# Substitutions in a minibinder against an actinomycete carrier domain

A serine at the start of a helix, in the kind of motif where carrier domains typically bear their phosphopantetheine arm, marks the site considered here. The target is a carrier domain-containing protein from Actinomycetes, and the binder is an 88-residue minibinder that meets it with two helices.

Target sequence: MTTIDTDEIQARVTSFIVDHLLGSESAGELDADSPLLEWGVLNSMNTARLLTFIREELHVSVPPTAITGRHFRSINTITSLVRSLLPTEVASA

Starting binder sequence: SNMTPEEIAAEIAAIEAIIAREGAKMQRVIDRIEAVNKPVEAIGAGNLSPEEYQRDSNRLDRYFFRLFKKIARLEPLFDRLEELRALQ

Here is the predicted structure of the unmutated complex.
């Protein structure tokens, strides 16, 4: 089991959003603070896709109470949420 | 008013029990959301008809609306928990 840092989580979340939730024209405007909910990128269908990605690919179960506009506003806030839910890697002694 | 440590602990436990029960109900909503999403992904790009896409989207809108309503009801309890824990 490896320690995932914030940059790796952000890269994986960004790639998923770009590859699966955005059209190619919109990808050039995206940055980590882009307000995905206000832009309509995270509608109900796409939010469901993102939750499945986080659970299946990042192996993180998002608690229902954390599925909020604050946590899902942008790539940065999604990344922070995922990082906070990852177990700390314990070094083998 | 001055709460004893025992009264603080009891109120925390009561609030945590409410959140756990509502969390279980909310998890069932999330399970249904993910069940809808899996058929869309299994179809792949371009195989879902516009009508099927719209029906799935409408179902997801209703599920997310229910989820957000439940979250909004819990927000005062999270606020109260923070207050009680600060009285430590």
């Amino acid at each position: 089991m490896t320690t995932i840092d914030t940059d790796e989580i952000q890269a994986r979340v960004t790639s998923f959003i770009v590859d699966h939730l955005l059209g190619s024209e919109s990808a050039g405007e995206l940055d980590a603070d882009s307000p995905l909910l206000e832009w309509g990128v995270l509608n109900s269908m796409n939010t469901a896709r993102l939750l499945t990605f986080i659970r299946e690919e990042l192996h993180v179960s998002v608690p229902p109470t954390a599925i909020t506009g604050r946590h899902f506003r942008s790539i940065n806030t999604i990344t922070s949420l995922v990082r906070s839910l990852l177990p700390t890697e314990v070094a083998s002694a | 008013s001055n709460m004893t440590p025992e009264e603080i602990a009891a109120e925390i436990a009561a609030i945590e029990a409410i959140i756990a029960r509502e969390g279980a109900k909310m998890q069932r909503v999330i399970d249904r959301i993910e069940a809808v999403n899996k058929p869309v992904e299994a179809i792949g790009a371009g195989n879902l008809s516009p009508e099927e896409y719209q029906r799935d989207s409408n179902r997801l809108d209703r599920y997310f609306f229910r989820l957000f309503k439940k979250i909004a009801r819990l927000e005062p309890l999270f606020d109260r928990l923070e207050e009680l824990r600060a009285l430590q």

All structures and binding outcomes are computed, and none has been tested by experiment. Each mutant carries one binder substitution and is compared with the working design, the best sequence up to that point.

## V40M

In the V40M mutant, predicted recognition of the target is poorer than in the starting design. Binder V40, on helix 1, only grazes target R49. The methionine mutant cannot be placed reliably on the target, so contacts do not explain the decline. Valine stays.

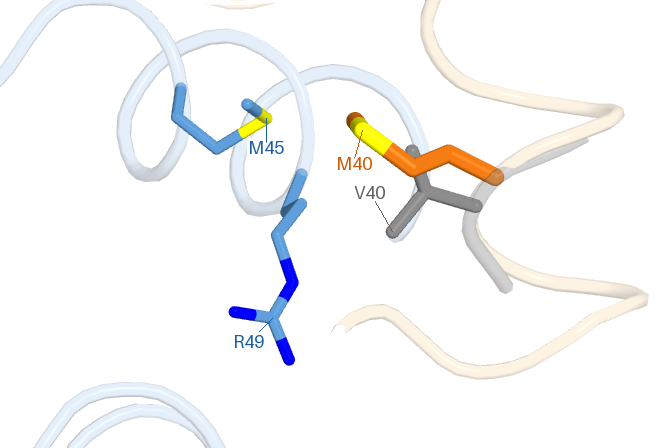
V40M, with the old side chain in gray, the new one in orange, and target M45 and R49 in blue. Throughout, dashed lines are the polar contacts of just the one model drawn; the description keeps to bonds found in a majority of the models.

## E34Y

For E34Y, the prediction is greatly improved binding. The helix 1 glutamate forms a salt bridge with target R55, whereas tyrosine lies against target L51, T52 and R55. The ring's broader coverage probably outweighs the loss of both the charge pair and a contact between binder I30 and target P64. E34Y enters the working design.

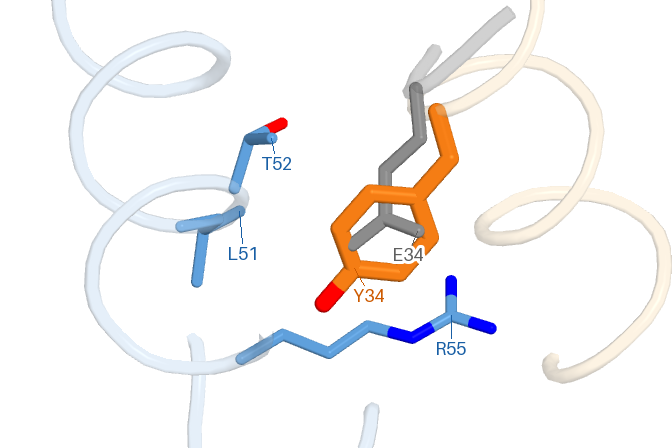
E34Y with target L51, T52 and R55.

## F64N

In models of the complex, F64N binds far less favorably than the working design. Binder F64, on helix 2, spans target S44, T47, A48, L51 and I67. With asparagine, no dependable binding arrangement emerges, plausibly because a small amide cannot fill this largely nonpolar center. Phenylalanine is retained.

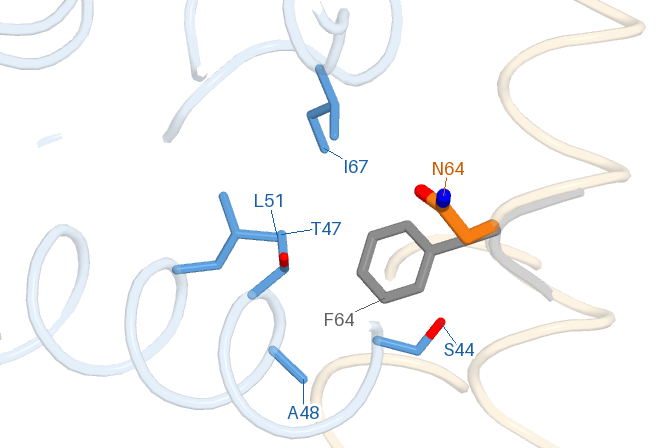
F64N laid onto the earlier design's pose, with target S44, T47, A48, L51 and I67.

## I71N

Introducing I71N gives a large improvement in predicted binding. The helix 2 isoleucine rests against target T65 and T68. Asparagine keeps these contacts and hydrogen-bonds to the backbone of target P64 and I67, while binder V40 gains contact with target M45 and binder F68 with target T68. Satisfying backbone groups, which a hydrocarbon side chain cannot do, is the likely benefit. I71N is carried forward.

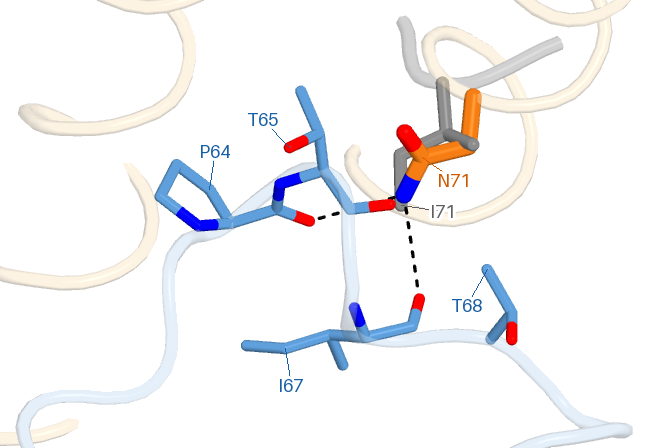
I71N with target P64, T65, I67 and T68.

## N37V

With N37V, modelled recognition is about equal to that of the working design. Binder N37, on helix 1, touches target A48 and R49 and hydrogen-bonds to target T52. Valine preserves only the packing, suggesting that the bond contributes little net benefit. Asparagine stays.

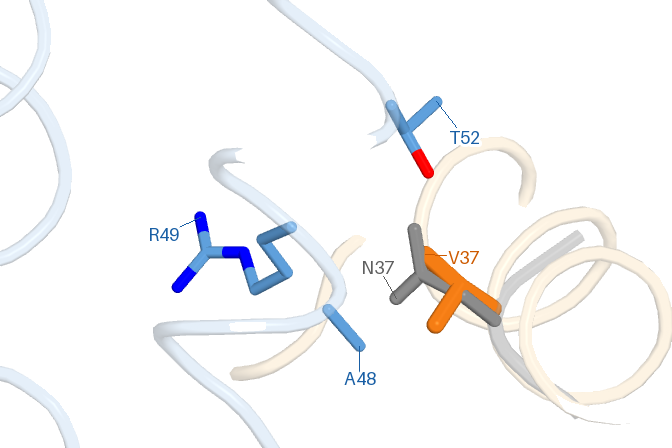
N37V with target A48, R49 and T52.

## Y34Q

The computed result for Y34Q is weakened binding. Glutamine exchanges the ring's packing against target L51, T52 and R55 for hydrogen bonds to the latter two, and binder I30 regains target P64. Like the earlier glutamate, it falls short of tyrosine, so this patch appears to reward broad packing over polar pairing. Tyrosine is kept.

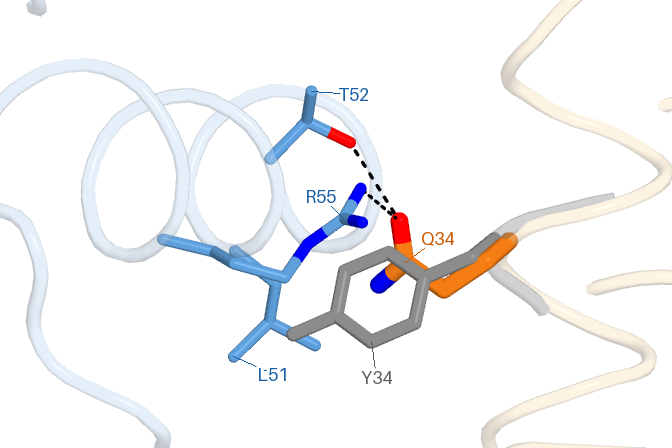
Y34Q with target L51, T52 and R55.

## I30L

In the modelled complex, I30L binds more favorably than the working design. Isoleucine at this helix 1 position touches target I67, while leucine reaches target P64 as well. The side chains are equal in size, so the gain probably reflects shape, with leucine branching farther from the backbone. I30L joins the working design.

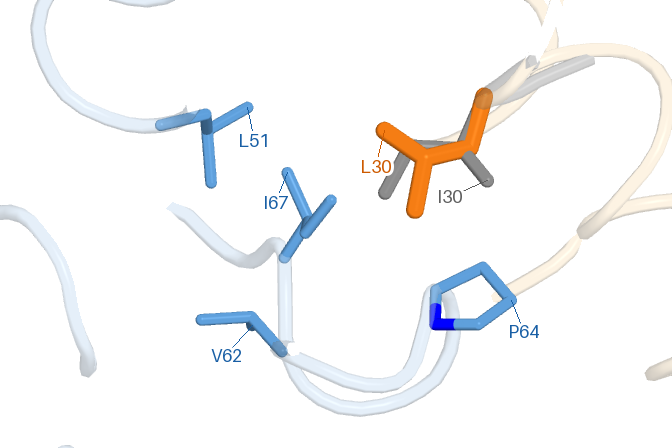
I30L with target L51, V62, P64 and I67.

## N37I

Introducing N37I brings no appreciable shift in predicted binding. Isoleucine keeps target A48 and R49 and adds target M45, but gives up the hydrogen bond to target T52. Binder Y34 also loses target T52, and binder A45 loses target R49. As with valine, a nonpolar replacement offers no evident advantage, and it is not adopted.

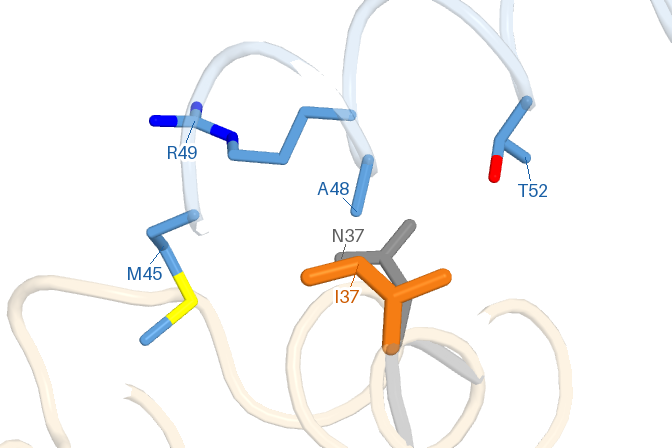
N37I with target M45, A48, R49 and T52.

## L60G

In the L60G mutant, predicted recognition is far poorer than in the working design. Binder L60, on helix 2, covers target S44, M45 and A48, whereas glycine scarcely reaches the serine. Binder A45 also loses target R49. Glycine probably leaves a gap and may loosen the helix. Leucine stays.

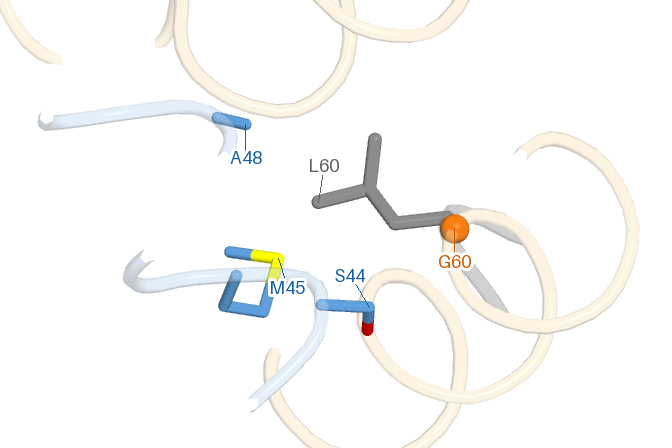
L60G with target S44, M45 and A48.

## M26F

For M26F, the prediction is greatly weakened binding. The helix 1 methionine contacts target P64 and T65, but phenylalanine keeps only the proline. Elsewhere, binder I19 meets target T65, binder E75 and D79 form salt bridges with target R70, and binder A45 loses target R49. These scattered changes suggest that the rigid ring displaces the binder where a flexible chain fits. Methionine is retained.

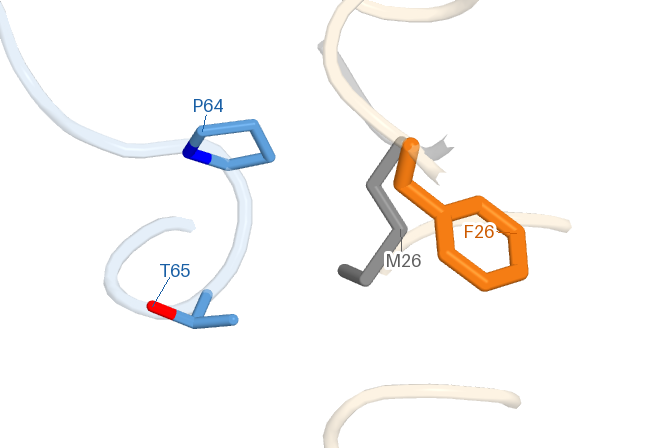
M26F with target P64 and T65.

## F68Y

In models of the complex, F68Y binds about as favorably as the working design. Either ring at this helix 2 position lies against target I67 and T68, and the added hydroxyl finds no evident partner. The working design is unchanged.

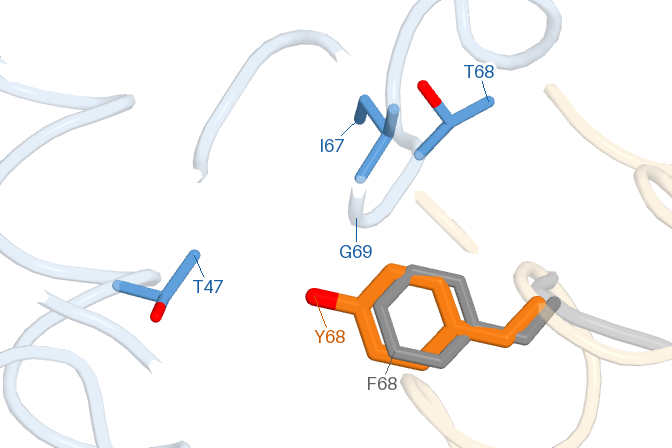
F68Y with target T47, I67, T68 and G69.

## L30R

Introducing L30R produces a decline in predicted binding. Arginine keeps leucine's contacts with target P64 and I67 and hydrogen-bonds to target S61 and the backbone of target V62. Binder I43 and E75 gain target R49 and R70, respectively, while binder Q27 and A45 lose target P64 and R49. Placing a charge beside a nonpolar patch may cost more than the new bonds return. Leucine stays.

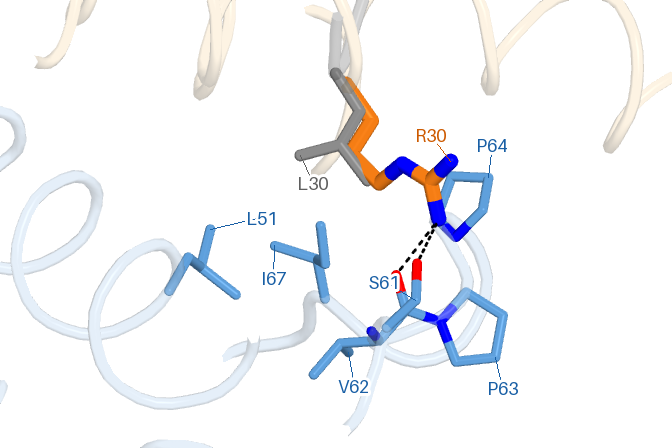
L30R with target S61, V62, P64 and I67.

## D61N

With D61N, computed recognition roughly matches that of the working design. Both aspartate and asparagine hydrogen-bond from helix 2 to target S44, so the negative charge seems unnecessary. Because the bond persists, its own value remains untested. Aspartate is kept.

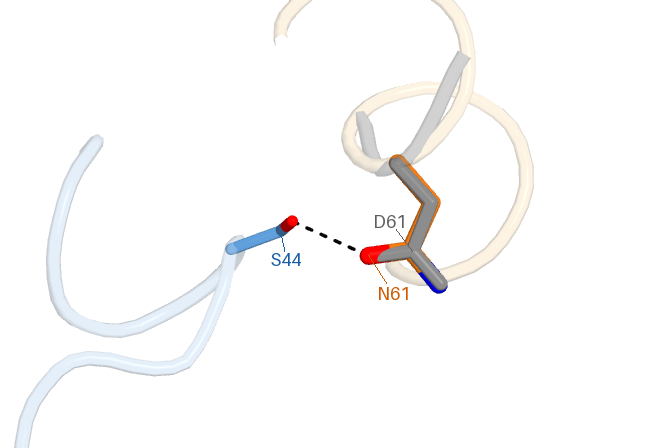
D61N with target S44.

## Y53G

The computed result for Y53G is weakened binding. Binder Y53, on helix 2, leans on target M45, which glycine hardly reaches. Binder A45 loses target R49, and a new salt bridge from binder E75 to target R70 does not rescue the mutant. Uncovering the greasy methionine side chain is a likely cause. Tyrosine is retained.

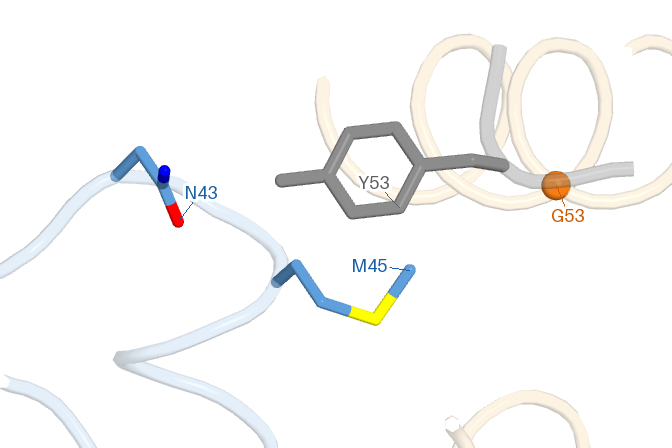
Y53G with target N43 and M45.

## A45Y

In the modelled complex, A45Y binds about as well as the working design. Binder A45, in the loop between the helices, touches target R49. Tyrosine adds target M45, but binder N37 loses target R49, so the larger residue may merely redistribute packing. Alanine stays.

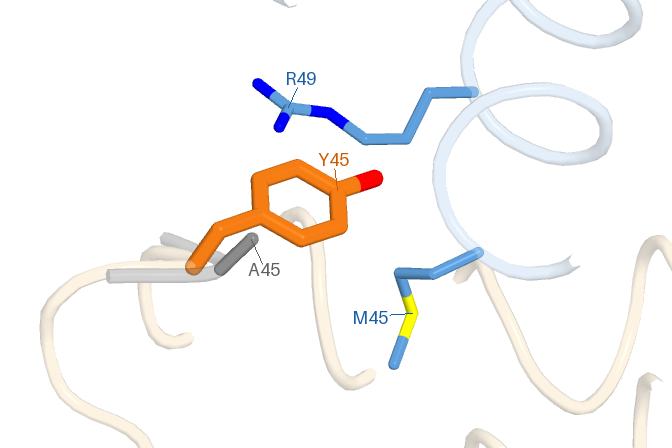
A45Y with target M45 and R49.

## F68T

Introducing F68T leaves predicted binding essentially where it is. Threonine gives up the ring's contacts with target I67 and T68 without forming lasting ones of its own, and binder Y34 loses target T52. The ring therefore appears dispensable despite lying at the interface. The substitution is not adopted.

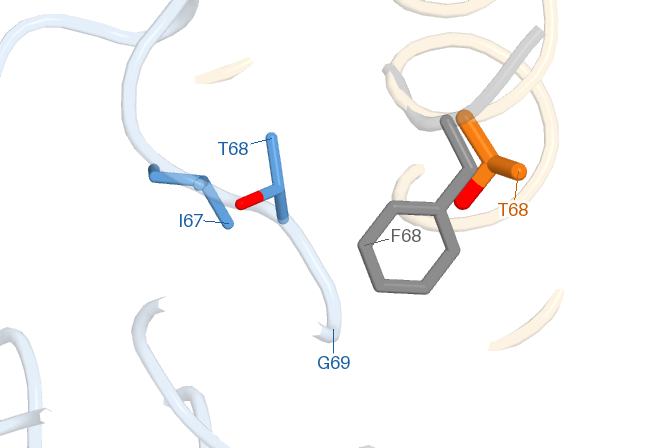
F68T with target I67, T68 and G69.

## L60A

In the L60A mutant, modelled recognition is poorer than in the working design. Alanine keeps target S44 but no longer reaches target M45 or A48. Binder D56 picks up target M45, and binder V40 replaces binder A45 against target R49. The decline is milder than with glycine, yet alanine suits helices well, which points to lost side-chain bulk as a cause in both. Leucine is kept.

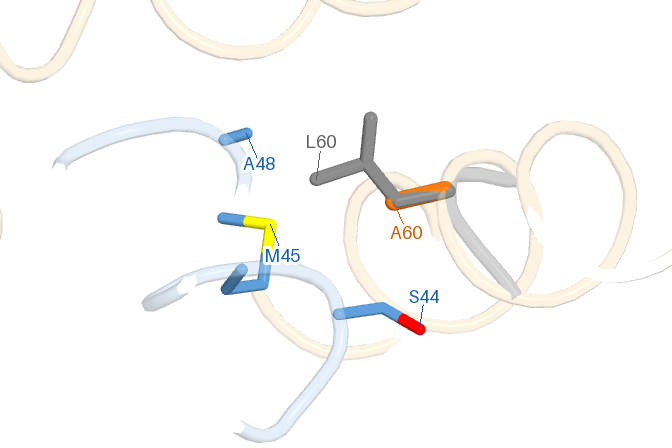
L60A with target S44, M45 and A48.

## L60M

For L60M, the prediction is essentially unchanged binding. Methionine covers target S44, M45 and A48 as leucine does. Binder D56 and E75 gain target M45 and R70, respectively, and binder A45 loses target R49. Set beside glycine and alanine, this suggests a need for nonpolar bulk, with some freedom in shape. Leucine stays.

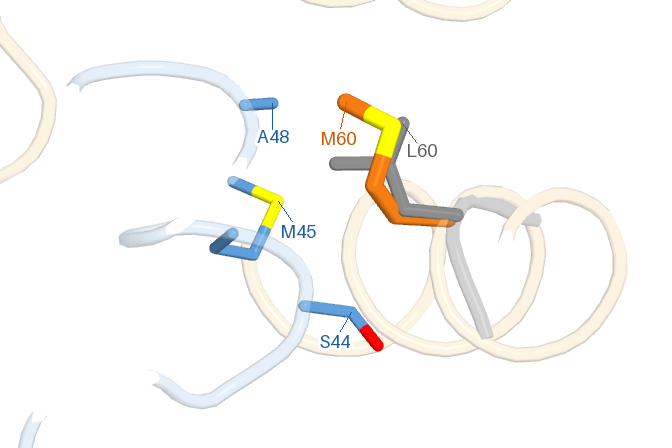
L60M with target S44, M45 and A48.

## F68D

In models of the complex, F68D binds about as favorably as the working design. Aspartate only brushes target I67 and loses the ring's contact with target T68. Tolerance of aromatic, small polar and charged residues suggests a peripheral position open to solvent. Phenylalanine remains.

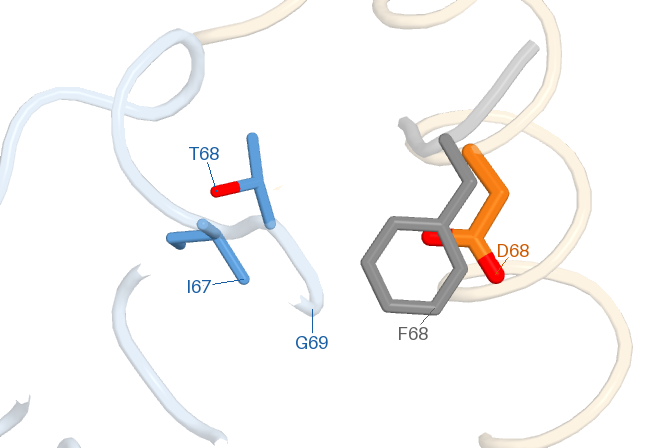
F68D with target I67, T68 and G69.

## I30L+E34Y+I71N

The best design of the series combines I30L+E34Y+I71N. Its predicted binding is far better than that of the starting design, and its interface is modelled with confidence.

Final binder sequence: SNMTPEEIAAEIAAIEAIIAREGAKMQRVLDRIYAVNKPVEAIGAGNLSPEEYQRDSNRLDRYFFRLFKKNARLEPLFDRLEELRALQ

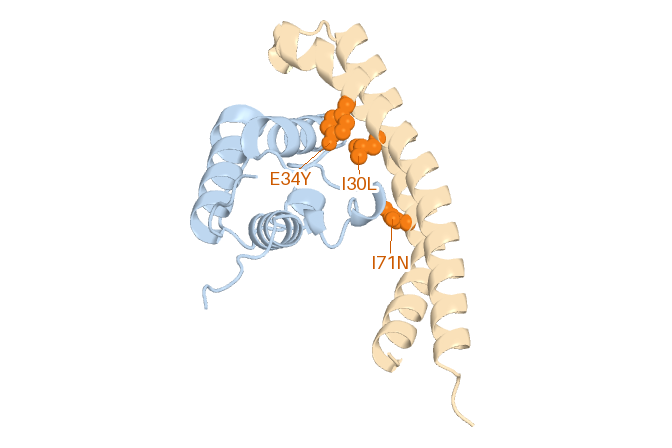
The whole final complex, with the target in pale blue, the binder in pale orange, and the side chains of I30L+E34Y+I71N as orange spheres.

## What the predictions favor

The predictions favor substantial nonpolar side chains along the target helix running from S44 to R55. On the binder, this means phenylalanine at 64 in the center, leucine or methionine at 60 over target M45 and A48, tyrosine at 53 against target M45, and tyrosine at 34 across target L51, T52 and R55.

Around target P64 to T68, shape and backbone pairing appear to matter most. The models prefer flexible methionine at binder position 26, leucine at 30, and asparagine at 71, where the amide hydrogen-bonds to the target backbone. Binder positions 37, 45, 61 and 68 accept the replacements tried without clear predicted gain or loss.

The predictions disfavor shrinking binder residues 53, 60 or 64, and placing phenylalanine at 26, arginine at 30, glutamate or glutamine at 34, or methionine at 40. Added hydrogen bonds and salt bridges are poor guides by themselves: the polar substitution favored at 71 is uncharged and pairs with the target backbone while preserving the packing already there.